Engineer: The target is the Fe2OG dioxygenase domain of mouse procollagen-lysine,2-oxoglutarate 5-dioxygenase 2: KGFALLNFVVKYSPERQRSLRPHHDASTFTINIALNNVGEDFQGGGCKFLRYNCSIESPRKGWSFMHPGRLTHLHEGLPVKNGTRYIAVSFIDP

The starting antibody Fv, numbered sequentially along its heavy (H:) and light (L:) chains, is: VH: EVQLVQSGAEVKKPGSSVKVSCKASGGSFSDLFISWVRQAPGQGLEWMGVINVSLDGTNYAQKFQGRVTITADESTSTAYMELSSLRSEDTAVYYCARLDPKSQAFDYWGQGTLVTVSS VL: NFMLTQPHSVSESPGKTVTISCTRSSGSIDDVYLQWYQQRPGSAPTTVIYEYDKRPSGVPDRFSGSIDSSSNSASLTISGLKTEDEADYYCQSYDSSIRQFVFGGGTKLTVL

Predicted starting complex, target first:
């Protein structure tokens, strides 16, 4: 019967916020969608899952990945070295 | 539990900008989702946008895209809403409210800030 | 995108029961949670129902919420109506297709 869905645009840049500290999301599942291109619009970025010591490099525009939000998936936003990275983030709670 | 206290009433001229503050207490500010909702005199509630403080991620209502900017300052536990290119129809009470990400309800509200735009 | 439609006003006598409707214009009301808010004159809104039918702590049990999938609507029901219930009432949901929160137009409840 009903569920929660929240959507945000996040901006990373060296001048403002280049990375995010390790955190959990307020979601059951999170979808991360690249809104611009690594290599053209920015360098670096990505997402590291600390419990697993595993990183996902910034994908090309339009590509996405989905991960659990809580508990076992502590993650951080990796630094943008130059340029500006835009992502869309969707929080899903069935 | 969470308390939201807003800045005082403002009188502005058309074409100018206003920046309303919303100071939060009673919880961890970085965990908050702060939404802005306005209400013109005698009218209903109108959602303007939200910030996820921990992500510094925003979502703006299409009507206000390009005119509204929502920010947060973790060092002062304060969220801000700035509305530019003001017109007389922007006269309203502006509320900040905490969005509960699980229920999608606005469960704590500031007291409101009256912004009057007149020539 | 969808709208939430409420009656402009409703009235009823103290001690009676009133029901305020909130009809979703497109898509299913079952898709995303719906909330109800009470707003007294000069005050900020307060939540009286969240997640369709749940009451926050401190809200009297004479306030109840429901949904009806066949009419694609939600209802706020206030039994044992008191003069202090005189207020504006808003429903609210989230439109995922345009990524926006949506409020109903509001209903003015007059008690007697």
């Amino acid at each position: 019967k009903g569920f929660a869905l929240l959507n945000f645009v996040v901006k990373y840049s060296p001048e403002r916020q280049r990375s995010l500290r390790p955190h959990h999301d307020a979601s059951t599942f999170t979808i991360n969608i690249a809104l611009n291109n690594v290599g053209e619009d920015f360098q670096g970025g990505g997402c590291k899952f600390l419990r697993y010591n595993c990183s996902i490099e910034s994908p090309r525009k339009g590509w996405s990945f989905m991960h659990p939000g809580r508990l076992t998936h502590l993650h951080e936003g990796l630094p943008v070295k130059n340029g500006t990275r835009y992502i869309a983030v969707s929080f899903i709670d069935p | 539990e969470v308390q939201l206290v807003q800045s005082g009433a403002e009188v502005k001229k058309p074409g100018s900008s206003v920046k309303v503050s919303c100071k939060a207490s009673g919880g961890s500010f970085s965990d908050l989702f702060i939404s802005w909702v306005r209400q013109a005199p005698g009218q209903g509630l109108e959602w303007m946008g939200v910030i996820n403080v921990s992500l510094d991620g925003t979502n703006y209502a299409q009507k206000f895209q390009g005119r509204v900017t929502i920010t947060a300052d973790e060092s002062t536990s304060t969220a801000y809403m700035e509305l530019s290119s003001l017109r007389s129809e922007d006269t309203a009470v502006y509320y900040c409210a905490r969005l509960d990400p699980k229920s999608q309800a606005f469960d704590y509200w500031g007291q409101g800030t009256l912004v009057t735009v007149s020539s | 995108n969808f709208m939430l439609t409420q009656p402009h006003s409703v009235s009823e006598s103290p001690g009676k029961t009133v029901t305020i409707s909130c009809t979703r214009s497109s898509g299913s009301i079952d898709d995303v949670y719906l909330q109800w808010y009470q707003q007294r004159p000069g005050s900020a809104p307060t939540t009286v129902i969240y997640e369709y039918d749940k009451r926050p702590s401190g809200v009297p049990d004479r306030f109840s919420g429901s949904i009806d999938s066949s009419s694609n609507s939600a209802s706020l029901t206030i039994s044992g109506l008191k003069t202090e219930d005189e207020a504006d009432y808003y429903c609210q949901s989230y439109d995922s297709s345009i990524r926006q929160f949506v409020f109903g137009g509001g209903t003015k409840l007059t008690v007697l």

Analyst: All structures and binding changes here are computed predictions, not laboratory measurements.

Engineer: In the first round, does the H:N52S variant bind the target less well than the starting template?

Analyst: No, it is predicted to bind about as well. Serine rests against target Phe8 as H:Asn52 does, and H:Leu55 now reaches that ring too. A smaller polar residue seems acceptable here, but the template stays unchanged.

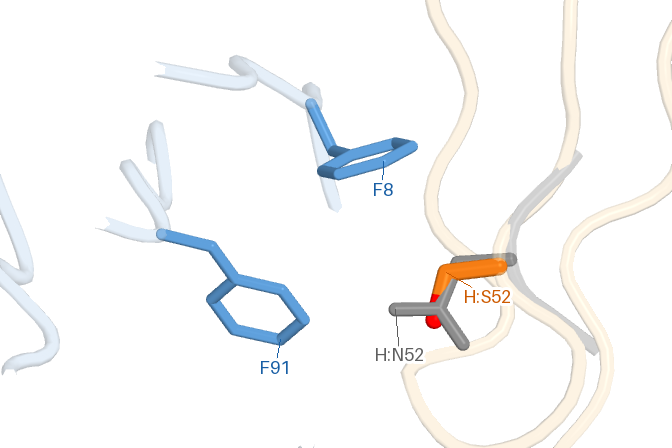
H:N52S beside target Phe8 and Phe91, with the old side chain gray, the new one orange and target residues blue. The close-ups each come from a single predicted structure, whose polar contacts are dashed; the description keeps to bonds found in a majority of the models.

Engineer: What verdict would you give H:L55F?

Analyst: Unfavourable; predicted binding goes down. H:Leu55, in CDR-H2, nestles among target Val10, His23, Val89 and Phe91. With phenylalanine, the complex cannot be placed reliably. I infer that this largely hydrophobic pocket fits leucine better than a larger, rigid ring.

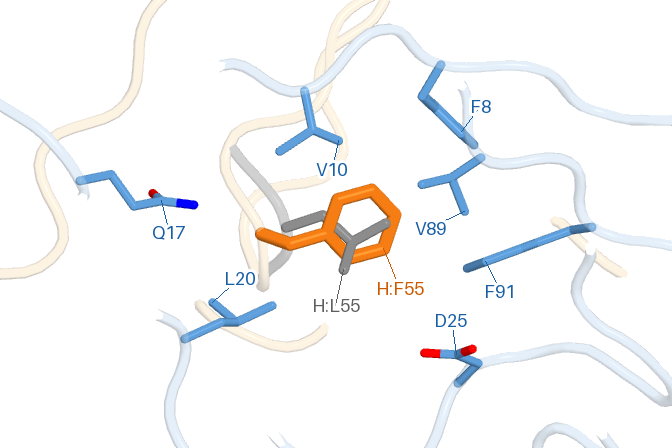
H:L55F among target residues including Val10, Val89 and Phe91.

Engineer: Tighter or looser binding after H:F33K?

Analyst: Much looser, by prediction. H:Phe33, in CDR-H1, lies against target Leu6, Phe8, Ala26 and Phe91. The lysine variant has no dependable structure, but burying a charge in that nonpolar patch is probably costly.

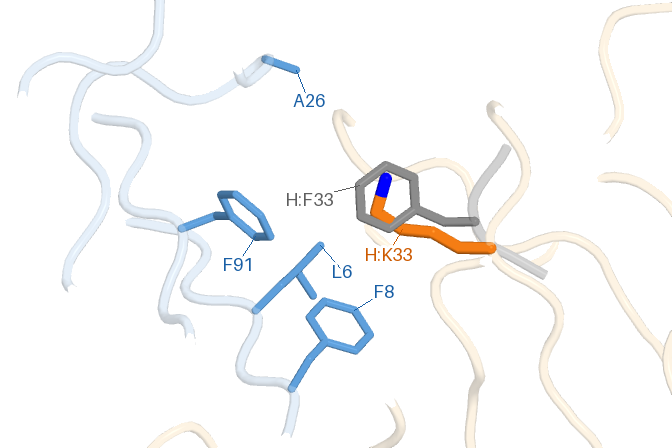
H:F33K with target Leu6, Phe8, Ala26 and Phe91.

Engineer: What is the expected affinity change for H:F33Y, L:D31N and L:R99L together?

Analyst: None to speak of, so the template stands. H:Tyr33 keeps target Leu6 and Phe8 but loses Ala26 and Phe91. L:Asn31 gives up a backbone hydrogen bond to target Phe3. L:Leu99 still touches target Asn7, although H:Asn59 and L:Tyr94 lose their hydrogen bonds to that residue. Keeping an aromatic ring on the nonpolar patch may be enough, though the edits could offset one another.

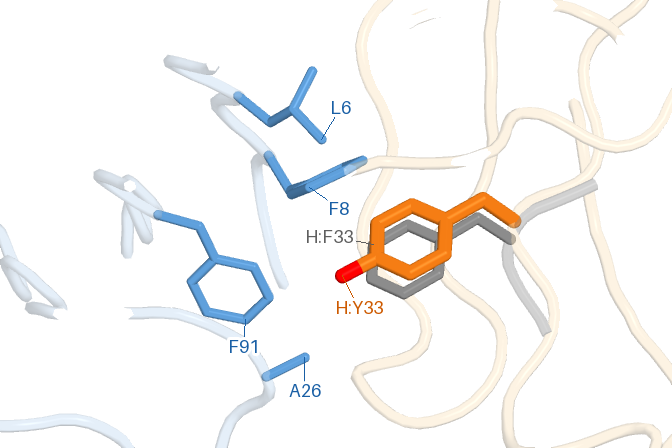
H:F33Y with target Leu6, Phe8, Ala26 and Phe91.

Engineer: Does the variant with H:L55W, H:P101V and L:Y94L bind less well than the template?

Analyst: Yes, it is predicted to bind less well. In the template, H:Leu55 fills its pocket, H:Pro101 only grazes target Ala4, Leu6 and Ala26, and L:Tyr94 leans on target Leu5 while hydrogen bonding to Asn7. The new contacts are uncertain. Tryptophan may be oversized, as phenylalanine seems to be, but no single edit can take the blame.

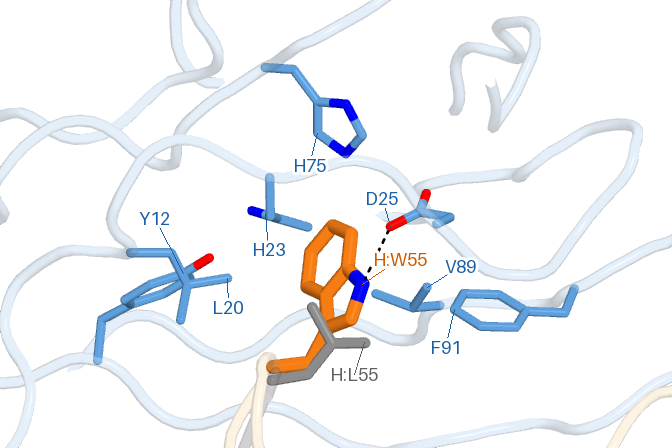
H:L55W among target residues including His23, Val89 and Phe91.

Engineer: What is your verdict on H:S54W, H:G57Y and L:V32Y?

Analyst: Strongly unfavourable; modelled binding falls a long way. The original residues only skim the target: H:Ser54 at Leu20, H:Gly57 at Phe8 to Val10, and L:Val32 at Gly2 and Phe3. No trustworthy arrangement emerges for the variant. There may be too little room for these rings, or CDR-H2 may need glycine's backbone freedom.

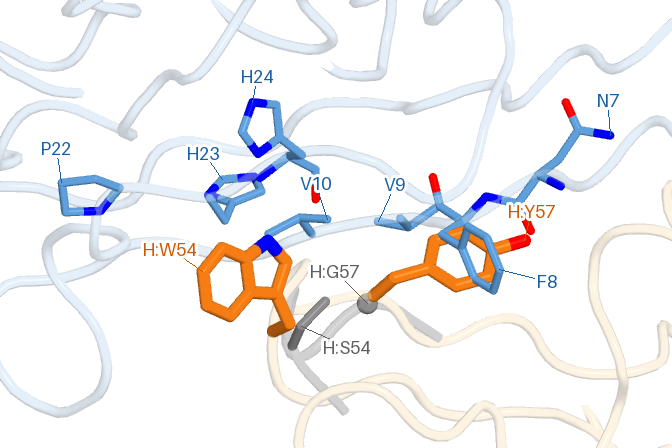
H:S54W and H:G57Y laid onto the earlier design's pose, near target Asn7 to Val10 and Pro22 to His24.

Engineer: Tighter or looser after L:Y52E?

Analyst: Tighter, in the prediction, and this becomes the template. L:Tyr52, in CDR-L2, rests on target Lys1 and Gly2, whereas glutamate forms a salt bridge with Lys1. L:Tyr33 also settles against that lysine. The charge pairing apparently outweighs the loss of hydrogen bonds from H:Asn59 and L:Tyr94 to target Asn7.

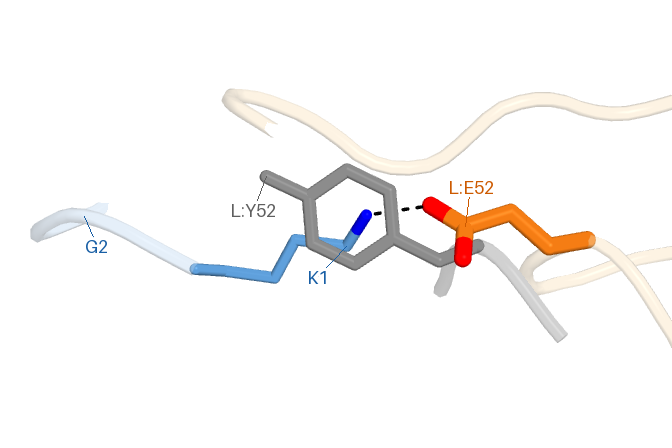
L:Y52E beside target Lys1 and Gly2.

Engineer: What affinity change is expected from H:N52I, H:S54H and L:Y33S?

Analyst: A large decrease. In the template, H:Asn52 meets target Phe8, H:Ser54 brushes target Leu20, and L:Tyr33 supports target Lys1. The variant's placement is too uncertain to read. Added bulk in CDR-H2 and the missing tyrosine ring could both matter, and this round cannot separate them.

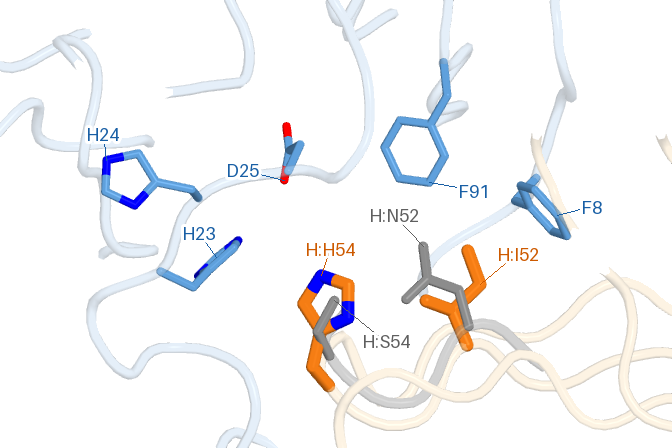
H:S54H and H:N52I near target Phe8, His23, His24, Asp25 and Phe91.

Engineer: Does L:Y33E bind less well than the template?

Analyst: Yes, less well, as modelled. This CDR-L1 position still touches target Lys1, but the glutamate makes no salt bridge. H:Asn59 regains its bond to the target Asn7 backbone, while H:Leu55 loses a backbone hydrogen bond with target Gln17. With L:Glu52 already pairing the lysine's charge, a ring along its hydrocarbon stem may serve better than another acid.

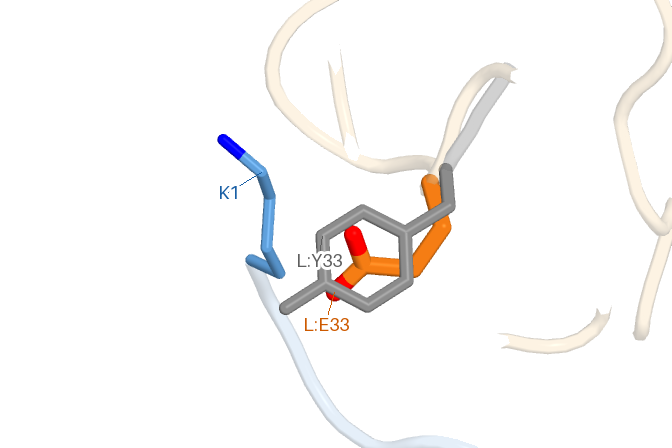
L:Y33E beside target Lys1.

Engineer: How would you judge L:S96N?

Analyst: Favourable; predicted binding goes up, and the edit joins the template. L:Ser96, in CDR-L3, hardly reaches target Leu5. Asparagine hydrogen bonds to the backbone of target Phe3 and Leu5 and fits against Ala4 and Leu5. Its longer reach and amide, which can both donate and accept hydrogen bonds, plausibly suit this exposed backbone. Elsewhere, H:Gln104 meets target Ala4, and H:Asn59 and L:Asp30 recover their bonds to the target backbone at Asn7 and Gly2, respectively.

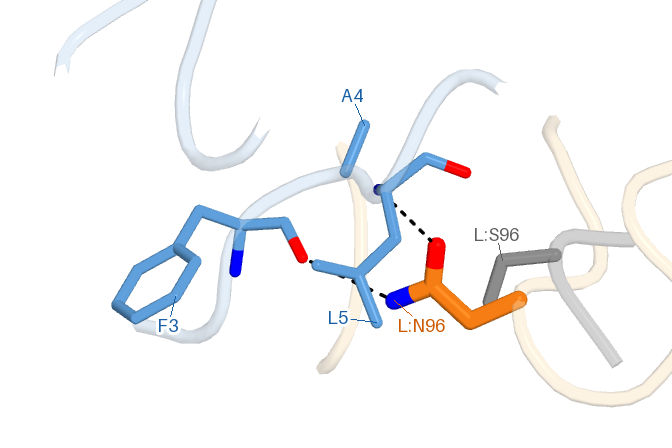
L:S96N with target Phe3, Ala4 and Leu5.

Engineer: Tighter or looser with L:V32T, L:E52D and L:R99Y?

Analyst: Computed binding is tighter, so all three enter the template. Where valine makes only glancing contact, L:Thr32 has a backbone hydrogen bond with target Lys1 and sits against Ala4. L:Asp52 keeps the salt bridge to target Lys1. L:Tyr99 covers target Leu5 and Asn7 as arginine does, without arginine's hydrogen bonds to Asn7 and Ser90.

H:Leu55 also gains contact with target His23, and H:Asp56 with target Gln17. Meanwhile H:Asn59 and L:Asp31 lose their bonds to the target backbone, and L:Asn96 loses its packing against target Leu5. The credit belongs to the combination.

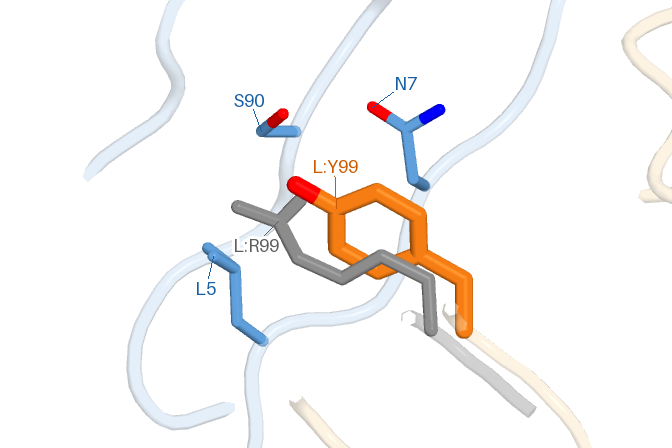
L:R99Y with target Leu5, Asn7 and Ser90.

Engineer: What is the expected affinity change for L:D30E?

Analyst: A large decrease. L:Asp30, in CDR-L1, pairs backbone to backbone with target Gly2, while glutamate has a backbone hydrogen bond with Lys1 instead. The charge is unchanged, so the extra length may disturb how the loop lines up with the target.

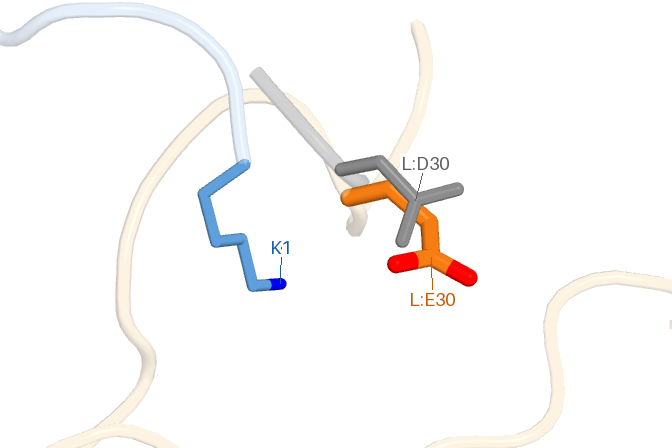
L:D30E beside target Lys1.

Engineer: Does H:T58K bind less well than the template?

Analyst: Yes, far less well, by prediction. The backbone pairing with target Val9 survives, and only the contact between H:Asp56 and target Gln17 disappears, which hardly explains so large a drop. Threonine's preference for an extended backbone may help CDR-H2 lie along the target strand.

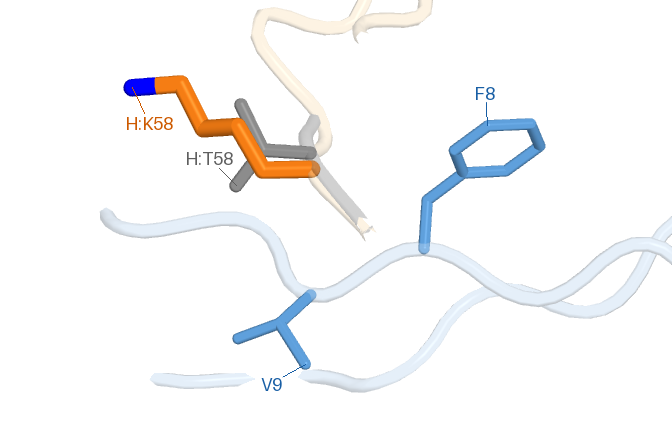
H:T58K beside target Phe8 and Val9.

Engineer: What verdict would you give H:N52I alone?

Analyst: Very unfavourable; predicted binding drops sharply. H:Asn52 sits against target Phe8, and the isoleucine variant yields no credible docking. Since serine is tolerated on the starting template, I infer that this spot needs something compact and polar. The edit could by itself account for the drop seen when it accompanies H:S54H and L:Y33S, though that does not clear them.

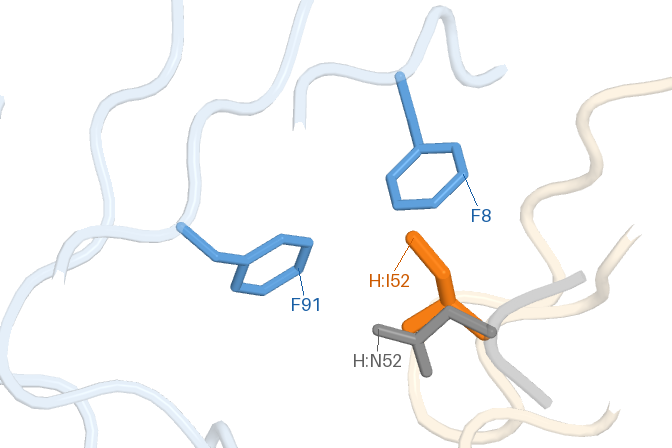
H:N52I beside target Phe8 and Phe91.

Engineer: Tighter or looser after H:V50L?

Analyst: Much looser, as modelled. H:Val50, in CDR-H2, just reaches target Phe8, and leucine presses against it. H:Asp56 and H:Glu74 gain salt bridges to target Arg18, but H:Asp56 loses target Gln17, H:Lys102 loses target Pro94, and L:Asp30 loses its backbone bond with target Gly2. Such scattered changes suggest that the extra bulk shifts the whole binder.

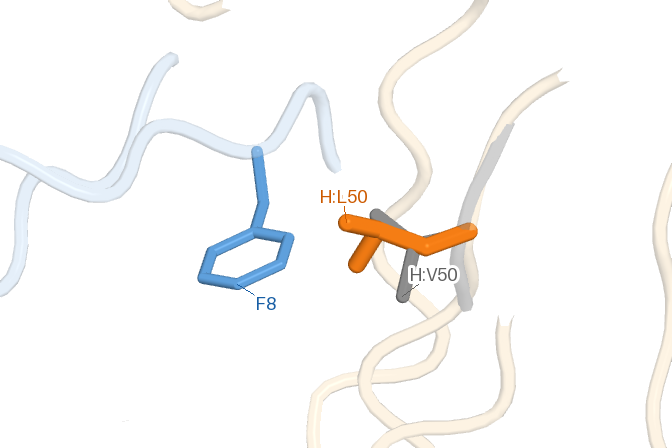
H:V50L beside target Phe8.

Engineer: Which design ranks best overall?

Analyst: The template carrying L:V32T, L:Y52D, L:S96N and L:R99Y, which is predicted to bind far better than the start, with a confidently modelled interface: VH: EVQLVQSGAEVKKPGSSVKVSCKASGGSFSDLFISWVRQAPGQGLEWMGVINVSLDGTNYAQKFQGRVTITADESTSTAYMELSSLRSEDTAVYYCARLDPKSQAFDYWGQGTLVTVSS VL: NFMLTQPHSVSESPGKTVTISCTRSSGSIDDTYLQWYQQRPGSAPTTVIYEDDKRPSGVPDRFSGSIDSSSNSASLTISGLKTEDEADYYCQSYDNSIYQFVFGGGTKLTVL

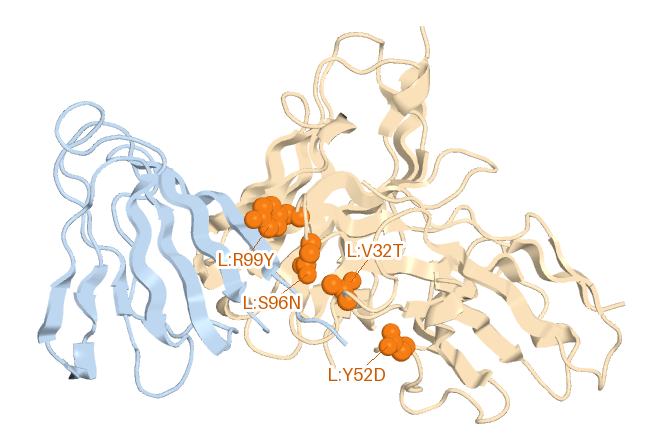
The final complex, with the target pale blue, the binder pale orange and side chains that differ from the start as orange spheres.

Engineer: What does this target want from a binder?

Analyst: On the hydrophobic strand surface around target Phe8, Val89 and Phe91, the predictions favour aromatic H:Phe33 and aliphatic H:Leu55, with compact H:Val50 and a small polar residue such as H:Asn52 alongside. H:Thr58 pairs with the target Val9 backbone, while acidic H:Asp56 and H:Glu74 meet target Arg16 and Arg21.

Along target Lys1 to Asn7, they favour an acid such as L:Asp52 and the ring of L:Tyr33 for the lysine, with L:Asp30 and the L:Asn96 amide bonding to backbone. L:Thr32 and L:Tyr99 are supported only as part of a combination.

They disfavour a positive charge on the nonpolar patch, large rings in the leucine pocket, and bulkier hydrophobic residues crowding target Phe8. Positions that bond through their backbone need care too, since H:T58K and even the conservative L:D30E carry large predicted costs.